# Editing a minibinder against a bacterial Mut7-C protein

The target was a bacterial ubiquitin Mut7-C domain-containing protein, possibly a single domain of it, and the binder was a helical minibinder of 66 residues.

Target sequence: MKVRVKLIATYRSLLPPGTEGNTVEVDVPPGSTVADVLSRFGVPLDETSVIVLNGLTVEKDTVLSDGDEVSAFSAIAGGTLQNSMM

Starting binder sequence: MKLEDVKDIVEFIKEEVRKNPKEFDEFFRKLYLSVKEESNDEEMLRYVEKSYDEMYDEIMELLKQQ

Backbone model:
Amino acid sequence: MKVRVKLIATYRSLLPPGTEGNTVEVDVPPGSTVADVLSRFGVPLDETSVIVLNGLTVEKDTVLSDGDEVSAFSAIAGGTLQNSMM
Amino acid sequence: MKLEDVKDIVEFIKEEVRKNPKEFDEFFRKLYLSVKEESNDEEMLRYVEKSYDEMYDEIMELLKQQ
């Protein structure tokens, strides 16, 4: 299946050299997750990354569908608030 | 982090919150806090605040239609 990866701001440098714009299409096995796709580019898979799918923040284990666009950017400040689930 | 990075994220946020306007405050809050922690640059913080204010009425209207 084909999905698009859009890397924003400081993550743009993780795109392959020669990429036009901020988006690259990749072929992945059906049932691939956000983590499977983003790890190919070296995007951090922890709370320092905001991962977006269809306008919603999603978890790294979210299963993707054909034609999906996964976007990511860095938001370091969110880490402390994410630990408030005591 | 540079001003162009902040502009890049703002343009992305504008597109995504139109799809899901309930995420408006959270996306801008995450960006504002990230800029404050990484650079605390006044120009960048003002750009984020200005961008939030510019979209506010549009997003509030979308939320009323839900």

All structures and binding effects described here were computed, and none was measured.

The site spanned strand residues of the target, including V52, S71 and F73, and the loops around them. From the binder's first helix, F12 lay against target K6, I8, V52, S71 and F73, while D5, D8 and I9 gathered around target A9. Binder E16, N20 and E23 met the target loop running from N54 to L56. On the second helix, F27 touched target V52 and G55, and S34 and E38 reached target A75 and I76, respectively.

Each design was made by editing the working design, meaning the best binder up to that point, and was compared with it.

## 1. D8E

The edit D8E was predicted to boost binding, and this became the working design. On the first helix, D8 had formed a salt bridge with target R12 and a hydrogen bond to the backbone of target A9. E8 kept both and stayed against target I8, although it no longer rested on A9. Glutamate carries the same charge on a chain one methylene longer, so it may have reached the same partners with less strain.

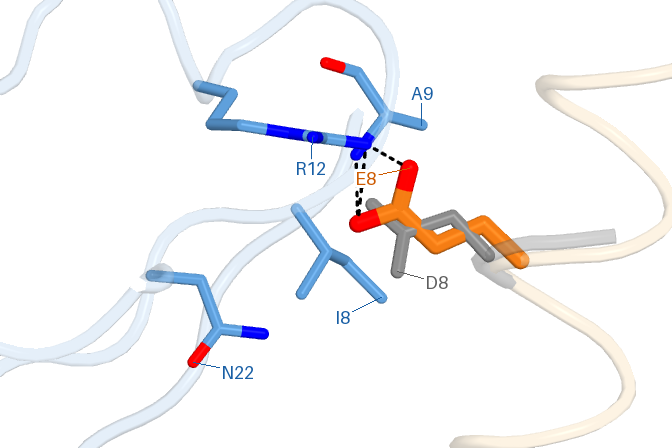
The D8E edit, with the old side chain in gray, the new one in orange, and target I8, A9, R12 and N22 in blue. Dashes in these pictures mark polar contacts in a single prediction; only those that persist from model to model count as bonds in the text.

## 2. S34R

S34R was predicted to destabilize the complex severely and was discarded. Binder S34, on the second helix, had sat against target A75 and hydrogen bonded to the backbone of I76. The edited binder could not be placed reliably, so the contacts of R34 were unknown. A serine so near the target's main chain probably left too little room for arginine.

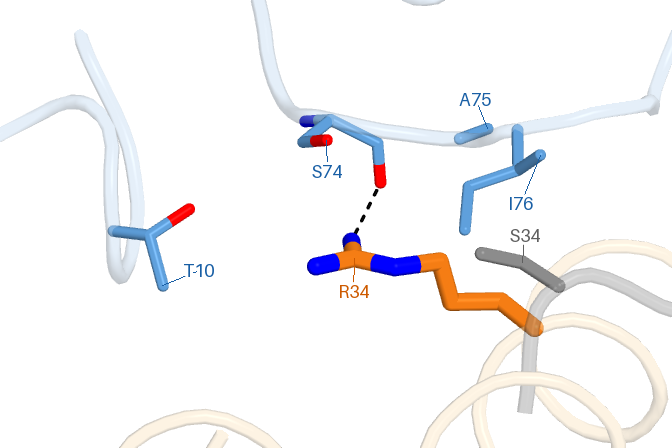
The S34R edit beside target T10, S74, A75 and I76.

## 3. F12Y and F27N

Together, F12Y and F27N were predicted to diminish binding greatly, and neither was kept. Both phenylalanines had touched target V52, with F12 also covering the patch around I8 and F73. No dependable arrangement emerged for the new complex. Each edit brought a polar group to a largely nonpolar surface, where burial without a hydrogen bond partner is costly, so either could have been responsible.

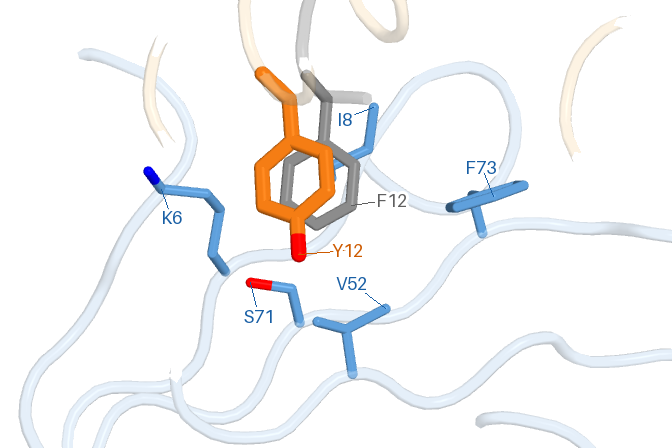
The F12Y edit among target K6, I8, V52, S71 and F73.

## 4. E16Y

The design carrying E16Y was predicted to destabilize the complex and was set aside. Late in the first helix, E16 had leaned on target V52 and G55 and hydrogen bonded to the G55 backbone. The binder's position became uncertain with tyrosine there. A rigid ring may have fitted beside this loop less easily than a slender, flexible chain.

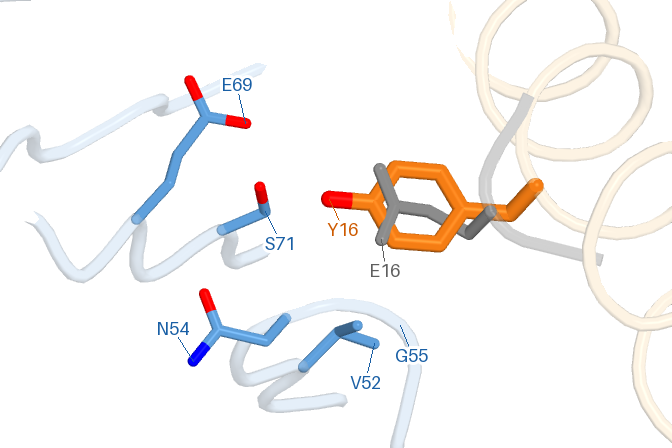
The E16Y edit with target V52, N54, G55, E69 and S71.

## 5. D5I and K36N

Pairing D5I with K36N was predicted to diminish binding, so the working design stood. Binder D5 had touched target A9, whereas K36, on the second helix, had no lasting contact with the target. The model gave no trustworthy placement from which to read new contacts. Branched isoleucine might have fitted poorly near A9, or asparagine might have weakened the helix, but the effects could not be separated.

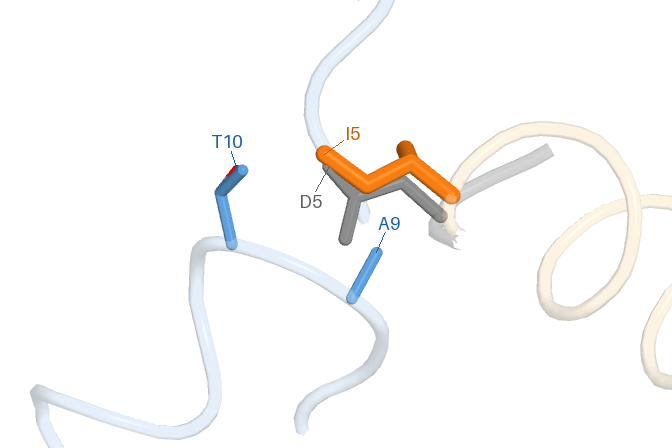
The D5I edit near target A9 and T10.

## 6. E26Y and K30R

E26Y and K30R in combination were predicted to boost binding greatly, and both entered the working design. On the second helix, E26 had made no persistent contact, and K30 had only grazed target V50, T57 and A75. Y26 now lay against target T57 and N83. R30 hydrogen bonded to the backbone of target E47, A75, A77 and G78, and rested against V50, A75, G78 and G79.

Nearby, binder E23 gained a hydrogen bond to target T57, and binder F27 gained contact with V50 and T57. Tyrosine offers a broad face for burial, and arginine's guanidinium group can donate hydrogen bonds to several exposed loop carbonyls at once. Both plausibly suited this region, though neither edit could be credited alone.

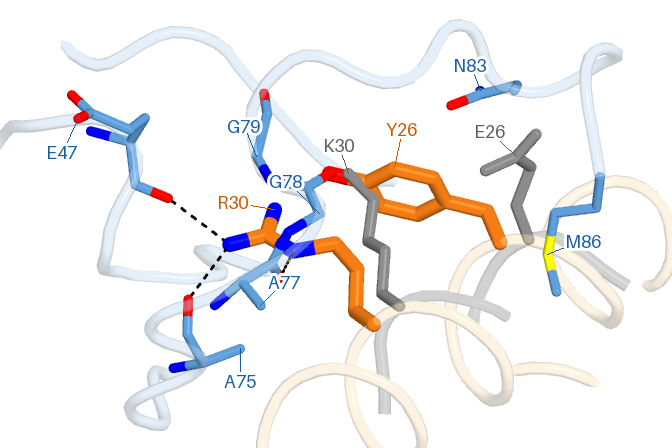
The K30R and E26Y edits with target E47, A75, A77, G78, G79, N83 and M86.

## 7. E16Q and F28N

When made together, E16Q and F28N were predicted to destabilize the complex, and the pair was dropped. Q16 reproduced the contacts of E16 with target V52 and G55, including the backbone hydrogen bond. Binder position 28 had no regular target contact before or after, but its neighbor R29 lost touch with target L81. One possibility was that F28 supported the binder's own fold in a way that small, polar asparagine could not.

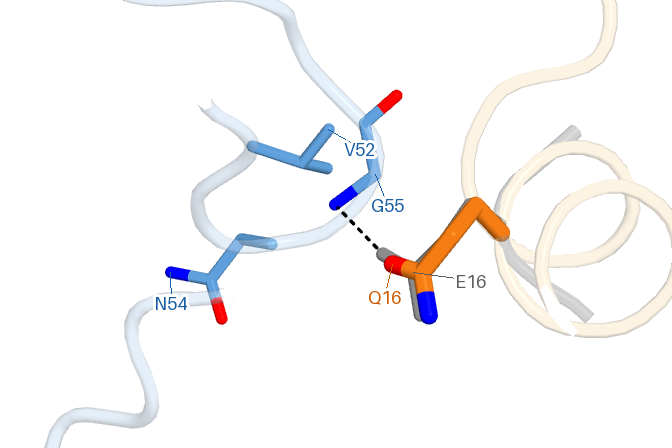
The E16Q edit beside target V52, N54 and G55.

## 8. F12V and E16L

F12V with E16L was predicted to diminish binding sharply and was not carried forward. V12 still reached target V52 and F73 but lost K6, I8 and S71. L16 gave up the hydrogen bond to target G55 and lay against V52, L56 and T57.

The binder also shifted on the target. Its E8 lost the hydrogen bond to target A9 and found N22, while its D5 formed a salt bridge with target R12. These new bonds evidently did not make up for the losses, which could have stemmed from the missing ring, the missing polar group or both.

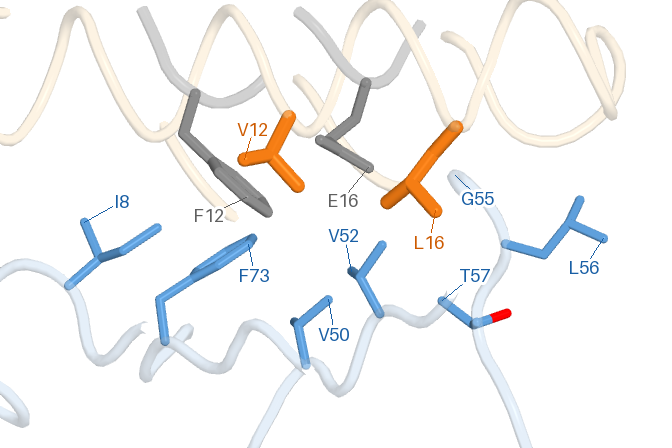
The F12V and E16L edits with target I8, V50, V52, G55, L56, T57 and F73.

## 9. D5P

The single edit D5P was predicted to destabilize the complex greatly, so D5 stayed. P5 touched target A9 just as aspartate had, and the loss of a distant contact between binder R29 and target L81 hardly explained so large an effect. Proline lacks a backbone amide hydrogen and restricts the main chain, so it may have disturbed the early part of the first helix.

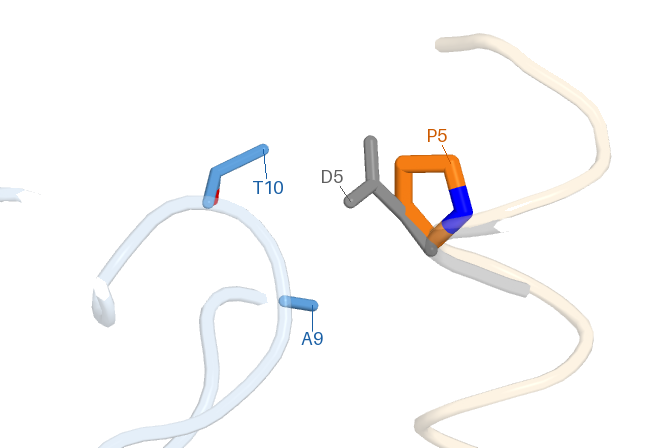
The D5P edit next to target A9 and T10.

## 10. I9T and E16G

Combining I9T and E16G was predicted to diminish binding substantially, and both were rejected. Binder I9 had touched target A9 and F73, but T9 retained only F73. G16 lost target V52 and the backbone hydrogen bond, leaving just a faint contact with G55. Elsewhere, binder F12 lost target K6, while binder E8 and I13 settled against A9 and F73, respectively. Both edits removed side-chain surface and introduced residues less favorable to a helix, and either effect may have mattered.

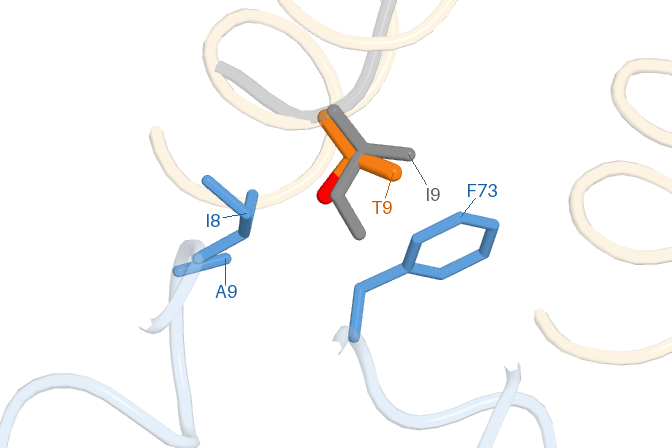
The I9T edit with target I8, A9 and F73.

## 11. E16Q

On its own, E16Q was predicted to leave binding about the same, and the working design retained E16. Glutamine again preserved the contacts with target V52 and G55 and the backbone hydrogen bond, suggesting that shape and polarity mattered here more than charge. This result also pointed to F28N as the likely cause of the loss in design 7, despite its lying outside the interface.

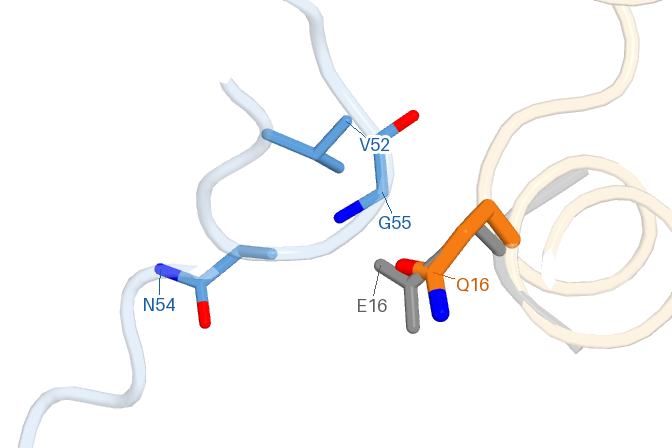
The E16Q edit with target V52, N54 and G55 around it.

## 12. I9M

I9M was predicted to destabilize the complex markedly and was abandoned. Like isoleucine, M9 touched target A9 and F73, and binder I13 gained contact with F73, so the contacts did not account for the result. Compact, branched isoleucine may have fitted this spot more closely than methionine, whose flexible chain costs more to hold in place.

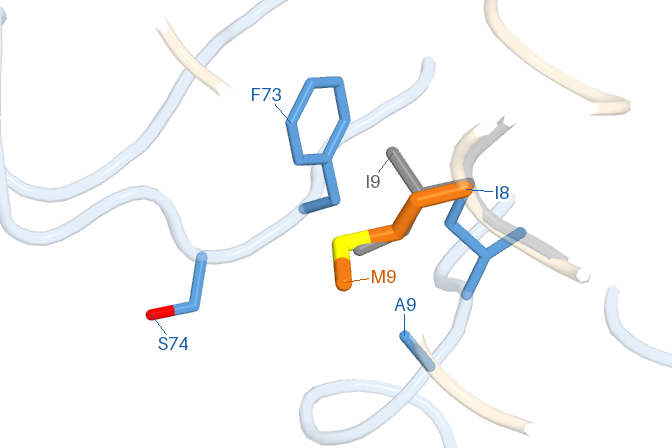
The I9M edit among target I8, A9, F73 and S74.

## 13. E16H and R29M

The pair E16H and R29M was predicted to diminish binding greatly, leaving the working design unchanged. H16 kept target V52 and the hydrogen bond to G55, and added contact with L56 and a hydrogen bond to T57. On the second helix, R29 had touched target L81 and M86, whereas M29 reached only L81.

Binder N20 exchanged its close fit against target G55 and L56 for a hydrogen bond to the G55 backbone. Binder F12 lost target K6, and binder F27 gained F73. Histidine may have crowded its neighbors, or the reach of R29 may have been missed, but the design could not distinguish these explanations.

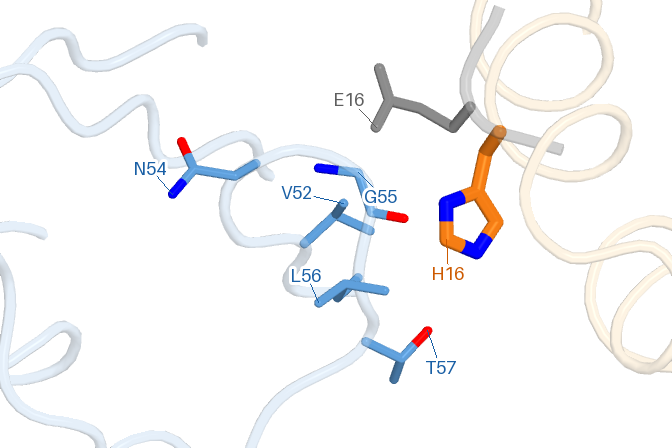
The E16H edit with target V52, N54, G55, L56 and T57.

## 14. S34N

S34N was predicted to destabilize the complex severely, and serine was retained. N34 kept the contact with target A75 and the hydrogen bonds to the backbone of I76 and A77. Along the same helix, however, binder E23 lost its hydrogen bond to target T57, F27 lost target V50, and R29 lost target L81, while E37 gained target A77. Taken with S34R, this suggested a tight space in which a larger side chain displaced the second helix.

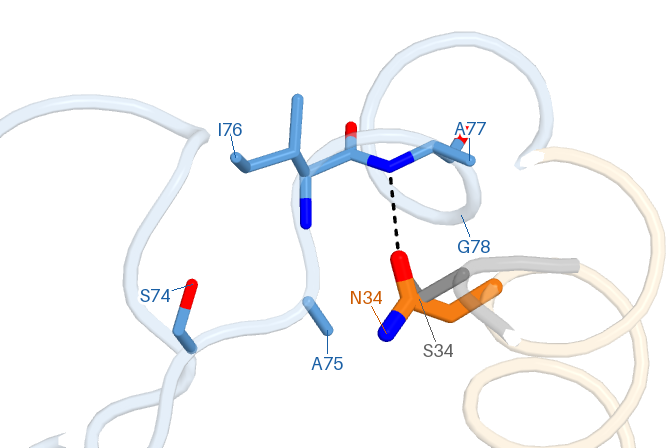
The S34N edit alongside target S74, A75, I76, A77 and G78.

## 15. E23D and R30K

E23D and R30K together were predicted to make little difference to binding and were not adopted. D23 kept the contact with target L56 and the hydrogen bond to T57, and added a bond to the T57 backbone. K30 still bonded to the backbone of target E47, but no longer to A75, A77 or G78. Binder S34 also lost its bond to target A77.

Either D23 offset the loss of arginine, or Y26 had supplied much of the gain in design 6. In both readings, the extent of the hydrogen bond network alone was a poor guide to the outcome.

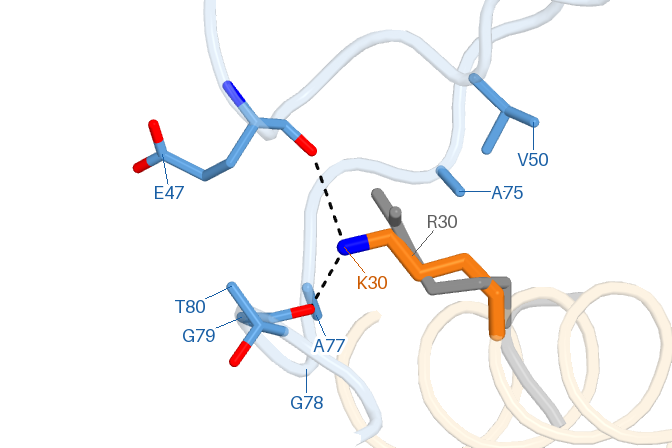
The R30K edit with target E47, V50, A75, A77, G78, G79 and T80.

## 16. E23M

The edit E23M was predicted to stabilize the complex and joined the working design. Early in the second helix, E23 had touched target L56 and hydrogen bonded to T57. M23 gave up that bond and lay across target L56, T57 and N83. Binder F27 gained target G55, and binder R30 traded target V50 for L81. Methionine probably benefited from covering more surface without the cost of removing water from a charged group.

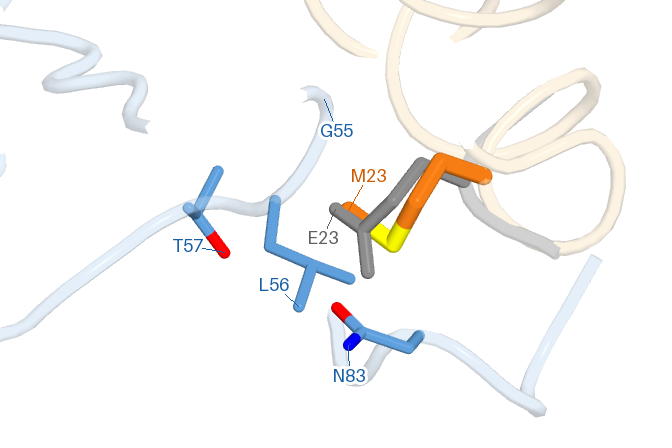
The E23M edit beside target G55, L56, T57 and N83.

## 17. D25Y

D25Y was predicted to diminish binding and was left out. Neither residue at this second-helix position made sustained contact with the target. Nevertheless, binder Y26 and R30 both lost target L81, and S34 lost its hydrogen bond to target A77, although R30 regained V50. The effect appeared to be indirect, perhaps through a small change in how the helix met the target's C-terminal loop.

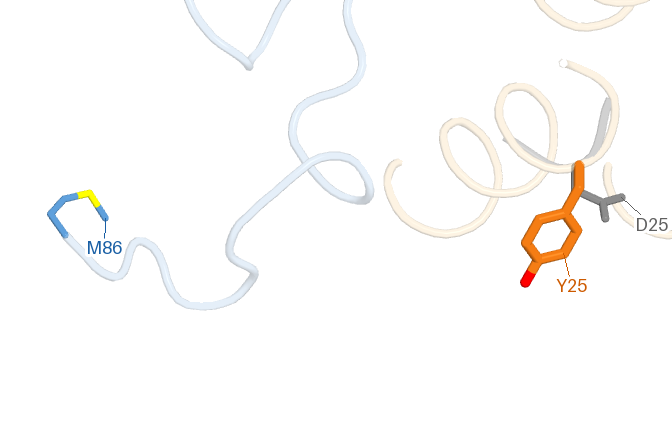
The D25Y edit shown with target M86.

## 18. E8L

Introducing E8L was predicted to destabilize the complex greatly, so E8 remained. In the working design, E8 had touched target I8 and hydrogen bonded to the backbone of A9. L8 simply rested against A9, its side chain unable to form such a bond. Farther away, binder S34 lost its bond to target A77, and binder E37 lost I76. Since aspartate and glutamate had both bonded to A9, this position seemed to need a polar tip.

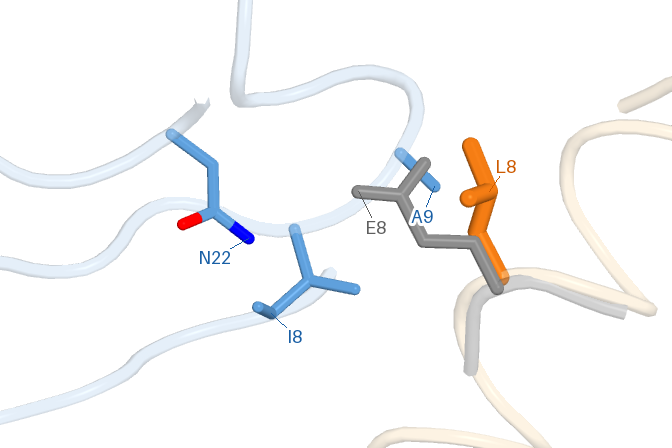
The E8L edit near target I8, A9 and N22.

## 19. F27L

F27L was predicted to diminish binding sharply and was discarded. The ring of binder F27 had spanned target V50, V52, G55 and T57, whereas L27 only brushed V50, V52 and T57. Leucine preserved the nonpolar character, but apparently lacked the reach and flat face needed to cover this surface.

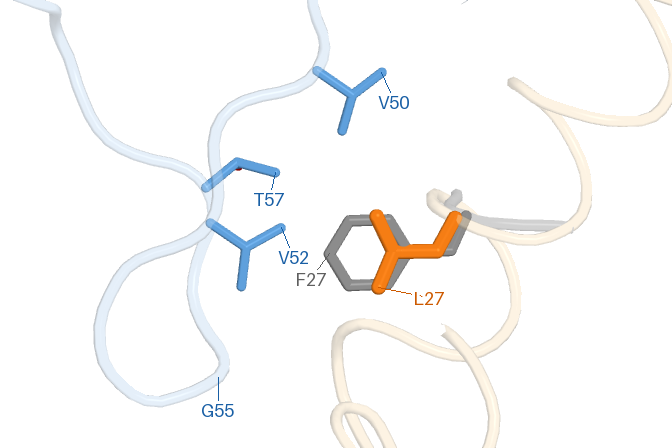
The F27L edit with target V50, V52, G55 and T57.

## What this target wants from a binder

The best design overall was design 16, which carried D8E, E23M, E26Y and K30R. Together these edits were predicted to boost binding greatly over the starting binder, and the interface was modelled with confidence.

Final binder sequence: MKLEDVKEIVEFIKEEVRKNPKMFDYFFRRLYLSVKEESNDEEMLRYVEKSYDEMYDEIMELLKQQ

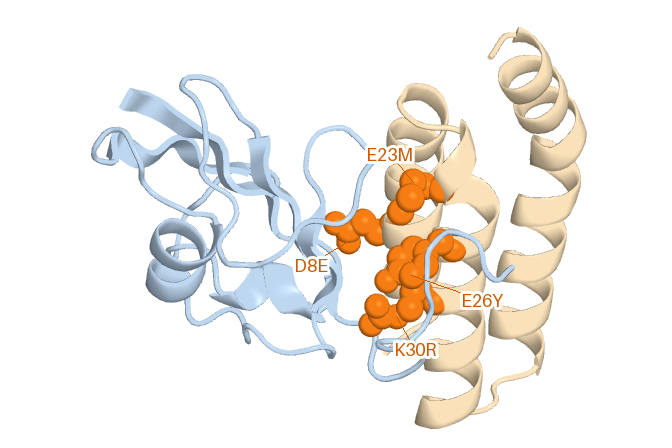
The whole final complex, with the target in pale blue, the binder in pale orange and the side chains that differ from the start as orange spheres.

At the center of the interface, the predictions favored closely fitted nonpolar side chains: binder I9 against target A9 and F73, and binder F27 across V50, V52 and T57. Even conservative replacements fared badly at both positions. Binder F12 also appeared central, although it was only edited alongside other residues. Toward target L56, T57 and N83, the favored binder extended this surface with M23 and Y26, the latter introduced together with R30.

Along the target's loops, the predictions favored polar side chains able to bond to the backbone. These were glutamate at binder position 8, glutamate or glutamine at 16, and a small serine at 34. Arginine suited position 30, though lysine did about as well when paired with D23.

The predictions disfavored larger residues at binder position 34, leucine at 8, tyrosine at 16 and proline at 5. They also argued for care outside the interface, where tyrosine at 25 and, by inference, asparagine at 28 weakened predicted binding without any lasting contact with the target.